The target is kinesin light chain from Rotaria.

Target sequence: MGDYSKSLEFYEKSIKIKETSLPPNHPNLAISYGNIGQVYDNMGNYSKALSFLEKALAIQQKTLLPSHPHIKETMRRINNVKKV

Starting antibody Fv, with its heavy chain (HC) and light chain (LC) each numbered sequentially: VH: DVQLQESGPSLVKPSQTLSLTCSVTGDSIETGSGSWIRKFPGNRLEYMGYVDALDYTHYNPSLKSRISITRDTSKNQYYLDLNSVTTEDTATYYCANLKDNYWGQGTLVTVSA VL: DIVLTQSPATLSVTPGNSVSLSCRASQSVSKYLHWYQQKSHESPRLLIKAASTRASGIPSRFSGSGSGTDFTLSINSVETEDFGMYFCQQDYSDPITFGGGTKLEIK

All structures and effects described here come from computation, and none has been measured by experiment.

## Trial 1: LC Tyr92Lys

LC Tyr92, in CDR-L3, only grazes target Pro66, Ser67 and Lys72. Its mutation to lysine is predicted to be tolerated, with no real gain, so the starting design remains the baseline. The lysine just reaches target Ser67, and the ring it replaces probably contributes little.

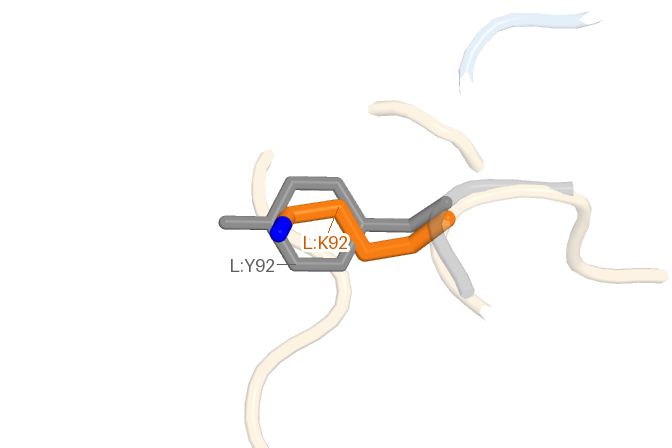
LC Tyr92Lys has no target residue near enough to draw; close-ups show the old side chain in gray, the new in orange and any target residues in blue. Each close-up shows one of several predicted models, with close polar atoms joined by dashes; the text follows the consensus of the predictions, so the two can differ.

## Trial 2: LC Asp91Glu and LC Tyr92Pro

LC Asp91 rests against target Pro66 and shares a backbone-to-backbone hydrogen bond with target Ser67, while LC Tyr92 skims both. Changing them to glutamate and proline is predicted to be damaging, and neither is kept. The complex cannot be modelled reliably. The pair may distort CDR-L3, but their effects cannot be separated.

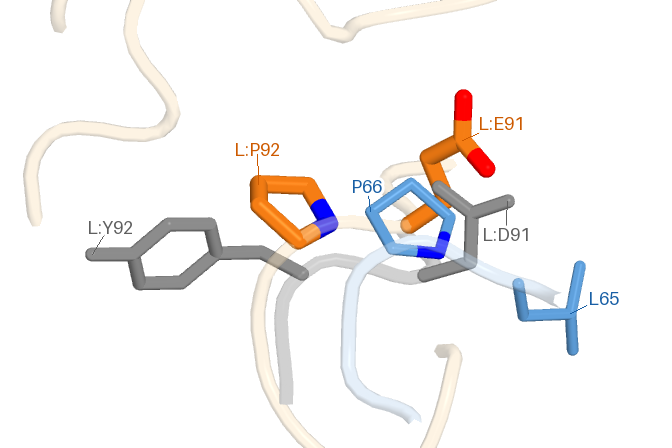
LC Asp91Glu and LC Tyr92Pro are shown with target Leu65 and Pro66.

## Trial 3: LC Asp94Thr

Threonine replaces LC Asp94, which hydrogen-bonds to target Ser67 from CDR-L3. The mutation is predicted to be damaging, and the baseline stands. The new contacts are uncertain, but a branched, neutral side chain may be a poor substitute for the carboxylate as a partner for the serine.

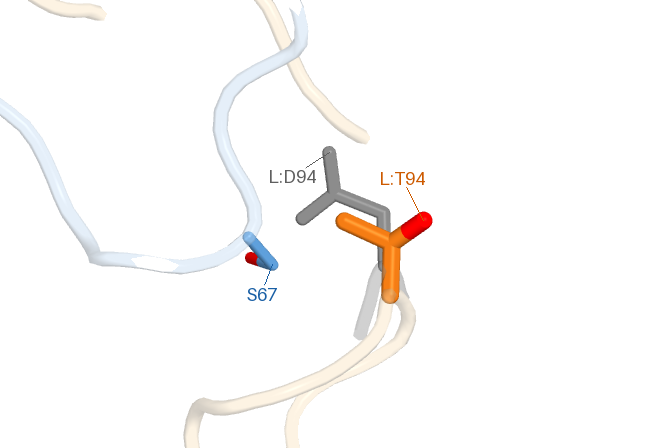
LC Asp94Thr appears beside target Ser67.

## Trial 4: HC Tyr56Asn

In CDR-H2, HC Tyr56 lies against target His68 and Pro69. Asparagine here is predicted to be damaging, so the tyrosine stays. No dependable pose emerges, though a small amide would plausibly cover much less of those two rings than an aromatic face does.

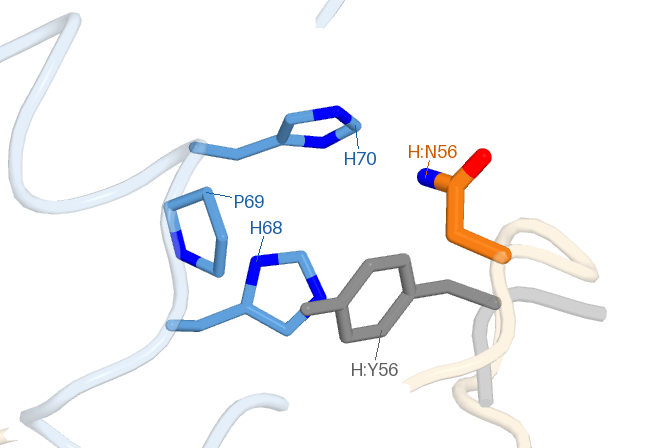
HC Tyr56Asn is shown with target His68, Pro69 and His70.

## Trial 5: HC Thr31Gln and LC Tyr32Phe

HC Thr31 in CDR-H1 contacts target Pro23 and His26, and LC Tyr32 in CDR-L1 contacts target Pro66. Together, their mutations to glutamine and phenylalanine are predicted to be damaging, and both are dropped. The binding geometry is unresolved, and the cost could come from the longer glutamine, the missing tyrosine hydroxyl or both.

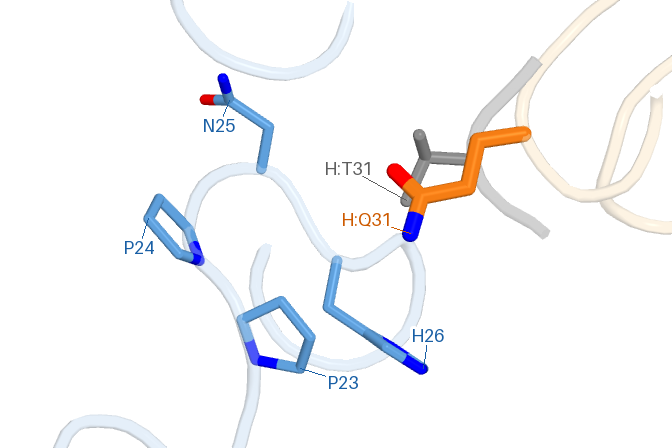
HC Thr31Gln appears with target Pro23, Pro24, Asn25 and His26.

## Trial 6: HC Leu54Tyr

HC Leu54, in CDR-H2, sits on a helical patch formed by target Pro27, Asn28 and Ile31. Tyrosine in its place is predicted to be damaging and is not adopted. The variant cannot be placed with confidence; the rigid ring may be too large for a surface that suits leucine.

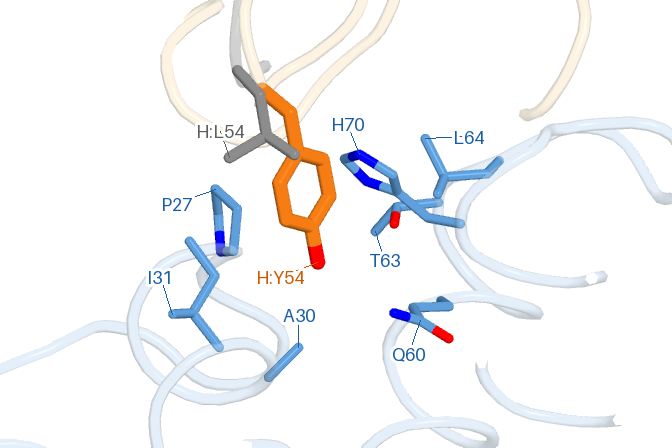
HC Leu54Tyr is shown among target residues including Pro27, Ile31, Leu64 and His70.

## Trial 7: HC Glu30Ile and LC Tyr92Lys

Isoleucine replaces HC Glu30, which leans on target Pro23 from CDR-H1, and lysine again replaces the loosely engaged LC Tyr92. The combination is predicted to be advantageous, and both mutations enter the baseline.

HC Ile30 keeps the contact with target Pro23, while LC Lys92 only brushes target Ser67 and Lys72. Because the lysine alone makes no real difference in trial 1, the gain probably comes from the isoleucine, although cooperation is possible. A hydrocarbon side chain can cover a proline ring without the cost of drawing a charge out of water.

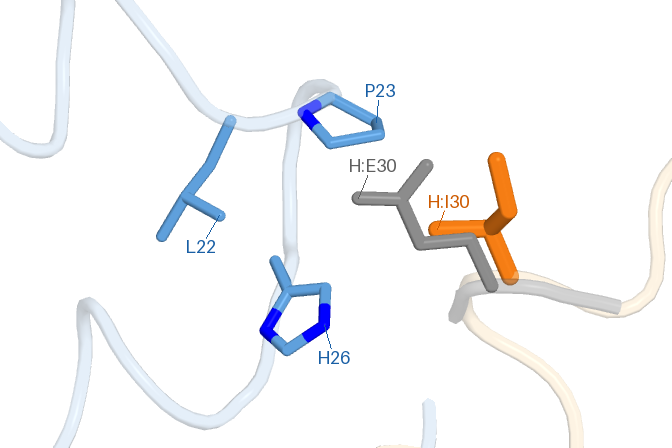
HC Glu30Ile is shown with target Leu22, Pro23 and His26.

## Trial 8: HC Ser33Val

HC Ser33, in CDR-H1, makes only glancing contact with target Thr63. Valine is predicted to be strongly advantageous here and joins the baseline. It packs against target Leu65, which HC Tyr50 also contacts. The likely benefit is that a small hydrophobic group fills space beside the leucine that the polar serine leaves unused.

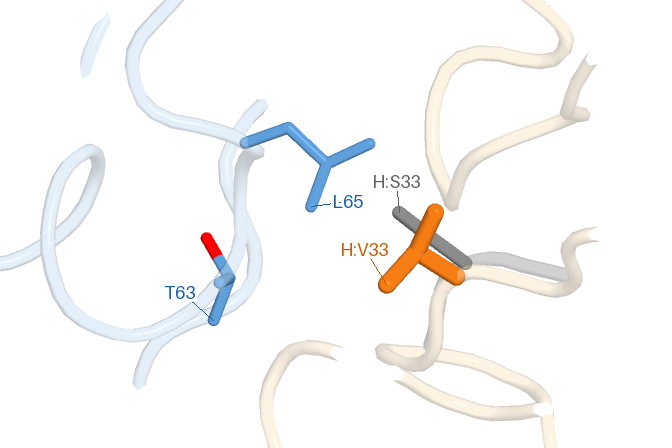
HC Ser33Val appears with target Thr63 and Leu65.

## Trial 9: HC Lys99Glu

From CDR-H3, HC Lys99 hydrogen-bonds to the backbone of target Gln61 and lies along target Lys62 and Leu64. Reversing its charge is predicted to be severely damaging, so the lysine is retained. There is no trustworthy model of the new contacts. Lysine can donate hydrogen bonds to backbone carbonyls near the end of a helix, whereas glutamate would probably be repelled by them.

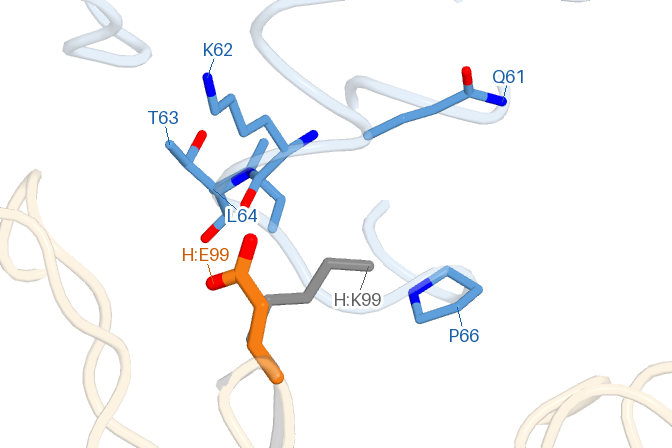
HC Lys99Glu is laid onto the baseline pose, with target Gln61, Lys62, Thr63, Leu64 and Pro66.

## Trial 10: HC Thr57Ile

HC Thr57 belongs to CDR-H2 but has no consistent contact with the target. Isoleucine is predicted to be tolerated without benefit, leaving the baseline unchanged. It makes no lasting contact either, which probably explains the neutral result.

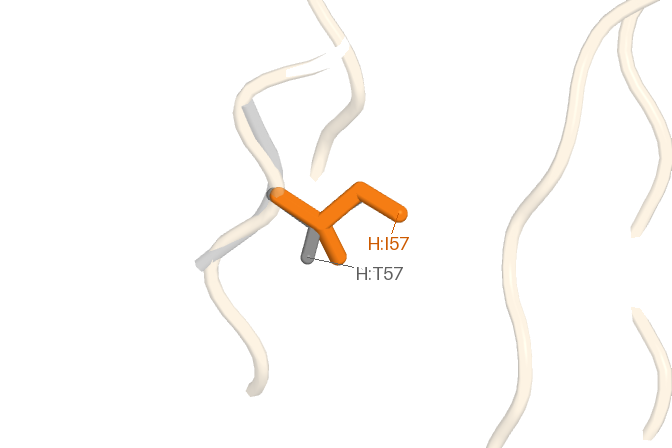
HC Thr57Ile is shown with no target residue close enough to draw.

## Trial 11: LC Ser93Pro

LC Ser93, in CDR-L3, lightly touches target Ser67. Its mutation to proline is predicted to be advantageous and is carried forward.

The proline's own contact is just as faint, but its neighbours change. LC Lys92 now packs against target Pro66, and LC Asp94 trades its earlier hydrogen bond with target Ser67 for a backbone hydrogen bond and closer packing. Proline restricts backbone rotation, so it may hold the loop in a shape that presents both neighbours better.

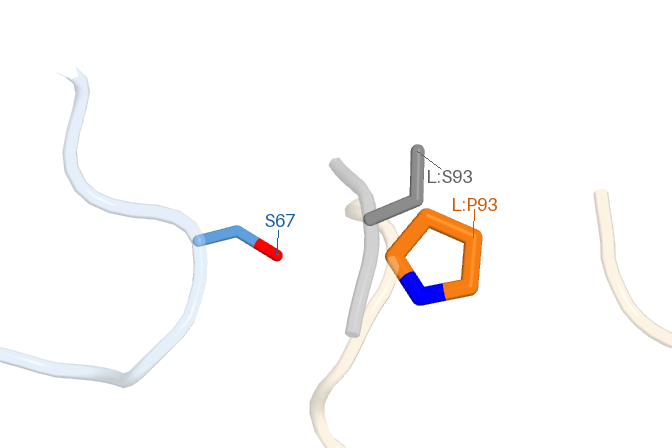
LC Ser93Pro appears beside target Ser67.

## Trial 12: HC Asp52Leu

HC Asp52, in CDR-H2, hydrogen-bonds to target His68 and contacts target Leu64. Leucine is predicted to be highly damaging and is discarded. The pose is uncertain, but a leucine side chain cannot form that hydrogen bond, and its hydrophobic surface apparently does not compensate.

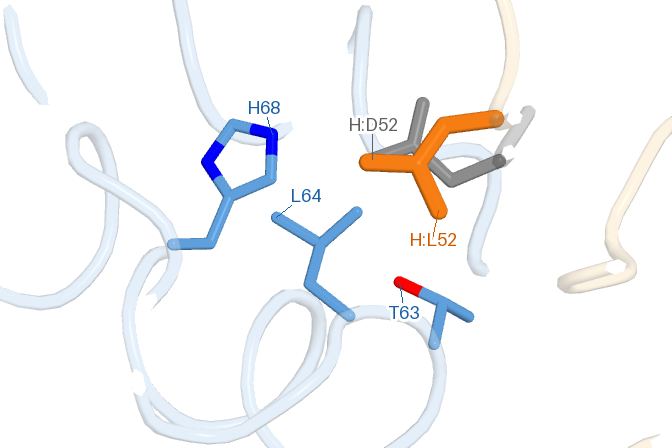
HC Asp52Leu is overlaid on the baseline pose, with target Thr63, Leu64 and His68.

## Trial 13: LC Lys92Ser

LC Lys92, which now rests on target Pro66, is shortened to serine. The effect is predicted to be strongly damaging, and the baseline keeps its lysine.

Serine only skims target Pro66 and Ser67. LC Asp94 also returns to its earlier hydrogen bond with target Ser67, losing the backbone bond and packing gained in trial 11. Tyrosine and lysine are interchangeable in the starting design, so the need may be for a long side chain more than for a charge, at least with LC Pro93 present.

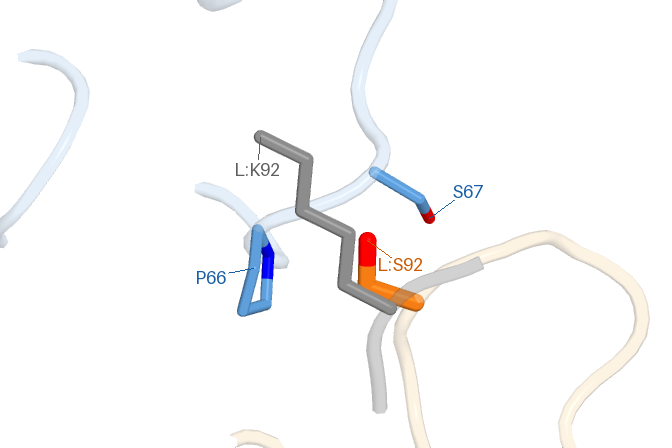
LC Lys92Ser is shown with target Pro66 and Ser67.

## Trial 14: HC Leu54Gln

Glutamine replaces HC Leu54, which in this baseline contacts target Pro27 and Asn28. This mutation is predicted to be severely damaging and is not kept. The glutamine still meets target Pro27 and adds a hydrogen bond to target His70, but loses the packing on target Asn28. The new bond seemingly cannot repay the loss of a nonpolar fit. Together with trial 6, this suggests that both the shape and the hydrophobicity of leucine matter.

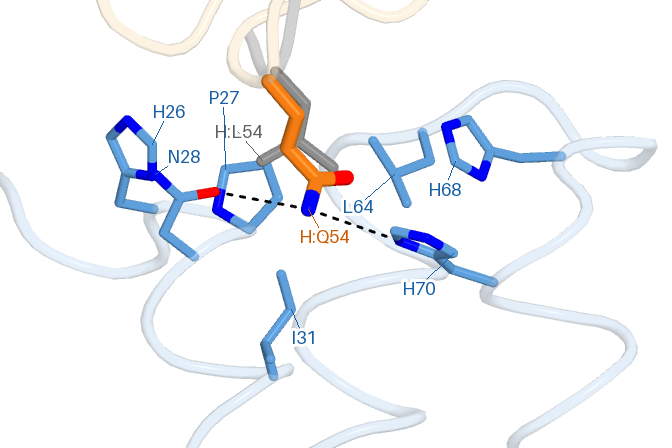
HC Leu54Gln appears among target residues including Pro27, Asn28, Ile31 and His70.

## Trial 15: LC Asp94Val

LC Asp94 now engages target Ser67 through packing and a backbone hydrogen bond. A valine here is predicted to be highly damaging, so the aspartate remains. Only a marginal contact with the serine survives. Valine and the threonine of trial 3 both branch near the backbone and lack the carboxylate, and either feature could upset the local fit.

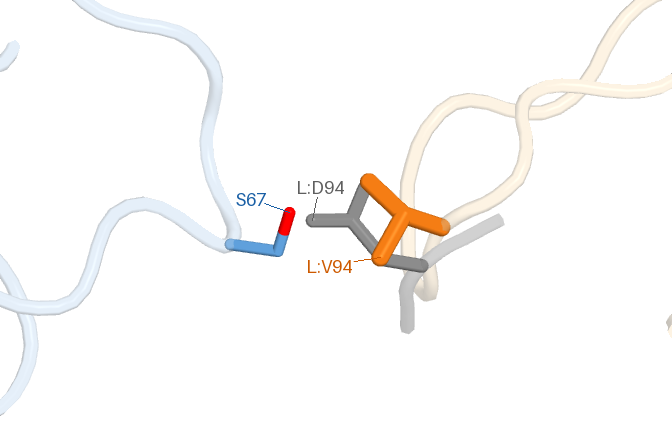
LC Asp94Val is shown next to target Ser67.

## Trial 16: HC Asp52Asn and LC Asp94Tyr

Asparagine replaces HC Asp52, the partner of target Leu64 and His68, while tyrosine replaces LC Asp94, the partner of target Ser67. The pair is predicted to be strongly damaging, and neither is adopted. No reliable structure results. Both positions are sensitive in other trials, so the loss cannot be assigned to either one.

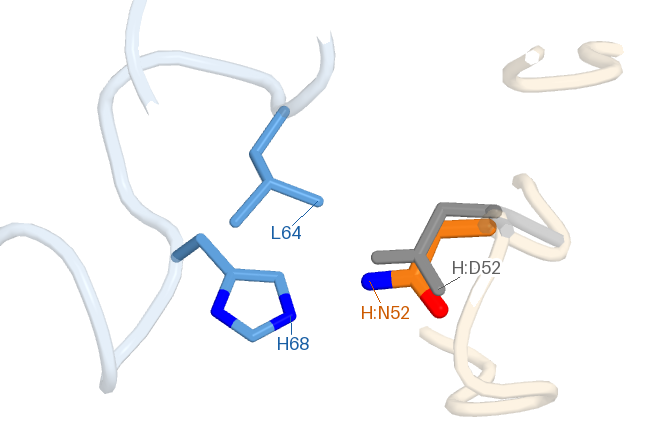
HC Asp52Asn is laid onto the baseline pose beside target Leu64 and His68.

## Trial 17: HC Tyr56Arg

HC Tyr56 still lies against target His68 and Pro69. Exchanging it for arginine is predicted to be severely damaging, and the baseline holds. Where the arginine would sit is unclear. Since both a short amide and a long cation fall short, the aromatic ring is probably what suits this site.

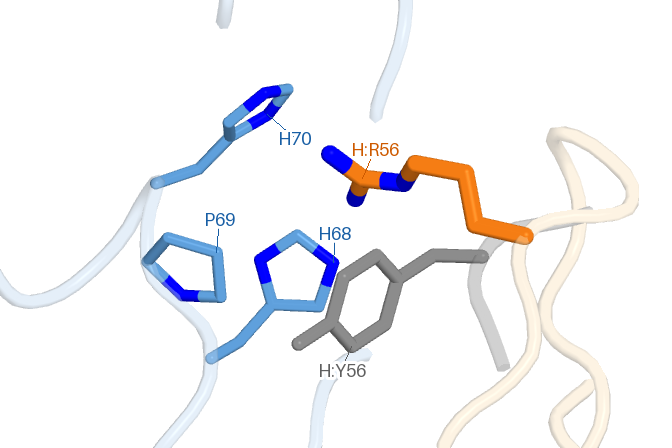
HC Tyr56Arg is overlaid on the baseline pose, with target His68, Pro69 and His70.

## Trial 18: HC Asp52Ser

Serine takes the place of HC Asp52, which touches target Leu64 and hydrogen-bonds to target His68. The mutation is predicted to be highly damaging, so the aspartate is kept. The new contacts cannot be established. With a small polar residue faring poorly, as leucine does, the histidine appears to favor the reach and charge of the carboxylate.

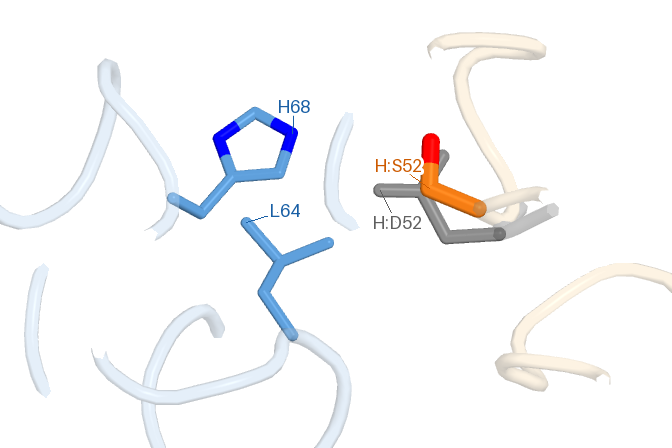
HC Asp52Ser is placed on the baseline pose near target Leu64 and His68.

## The final design

The best design carries HC Glu30Ile, HC Ser33Val, LC Tyr92Lys and LC Ser93Pro. Together they are predicted to be strongly advantageous over the start, and the interface is modelled with confidence.

Final sequence: VH: DVQLQESGPSLVKPSQTLSLTCSVTGDSIITGVGSWIRKFPGNRLEYMGYVDALDYTHYNPSLKSRISITRDTSKNQYYLDLNSVTTEDTATYYCANLKDNYWGQGTLVTVSA VL: DIVLTQSPATLSVTPGNSVSLSCRASQSVSKYLHWYQQKSHESPRLLIKAASTRASGIPSRFSGSGSGTDFTLSINSVETEDFGMYFCQQDKPDPITFGGGTKLEIK

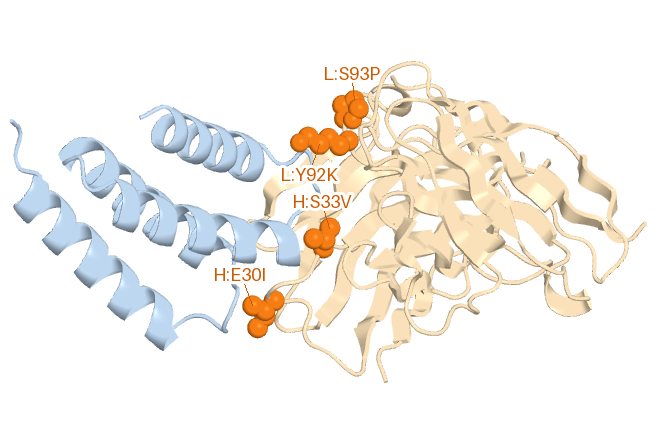
The whole final complex shows the target in pale blue and the binder in pale orange, with side chains that differ from the start as orange spheres.

## What the predictions favor

The modelled interface centres on target Gln61 to Pro69, with a second patch from target Pro23 to Asn28. The predictions favor fitted nonpolar side chains over the prolines and leucines there: HC Ile30 on target Pro23, HC Val33 on target Leu65, HC Leu54 on target Pro27 and Asn28, and the aromatic HC Tyr56 on target His68 and Pro69.

They also favor keeping three polar anchors: HC Asp52 for target His68, HC Lys99 for the backbone of target Gln61 and Leu64, and LC Asp94 for target Ser67. In CDR-L3, they prefer LC Pro93 beside a residue long enough to reach target Pro66, as LC Lys92 does. HC Thr31, HC Tyr50, HC Ala53, LC Tyr32 and LC Asp91 make contacts too, but their individual preferences are untested.

The predictions argue against an acid at HC 99, removing the carboxylate at HC 52 or LC 94, a bulky ring or polar amide at HC 54, losing the ring at HC 56, and a short side chain at LC 92. They favor leaving the anchors intact while improving nonpolar packing and loop shape around them.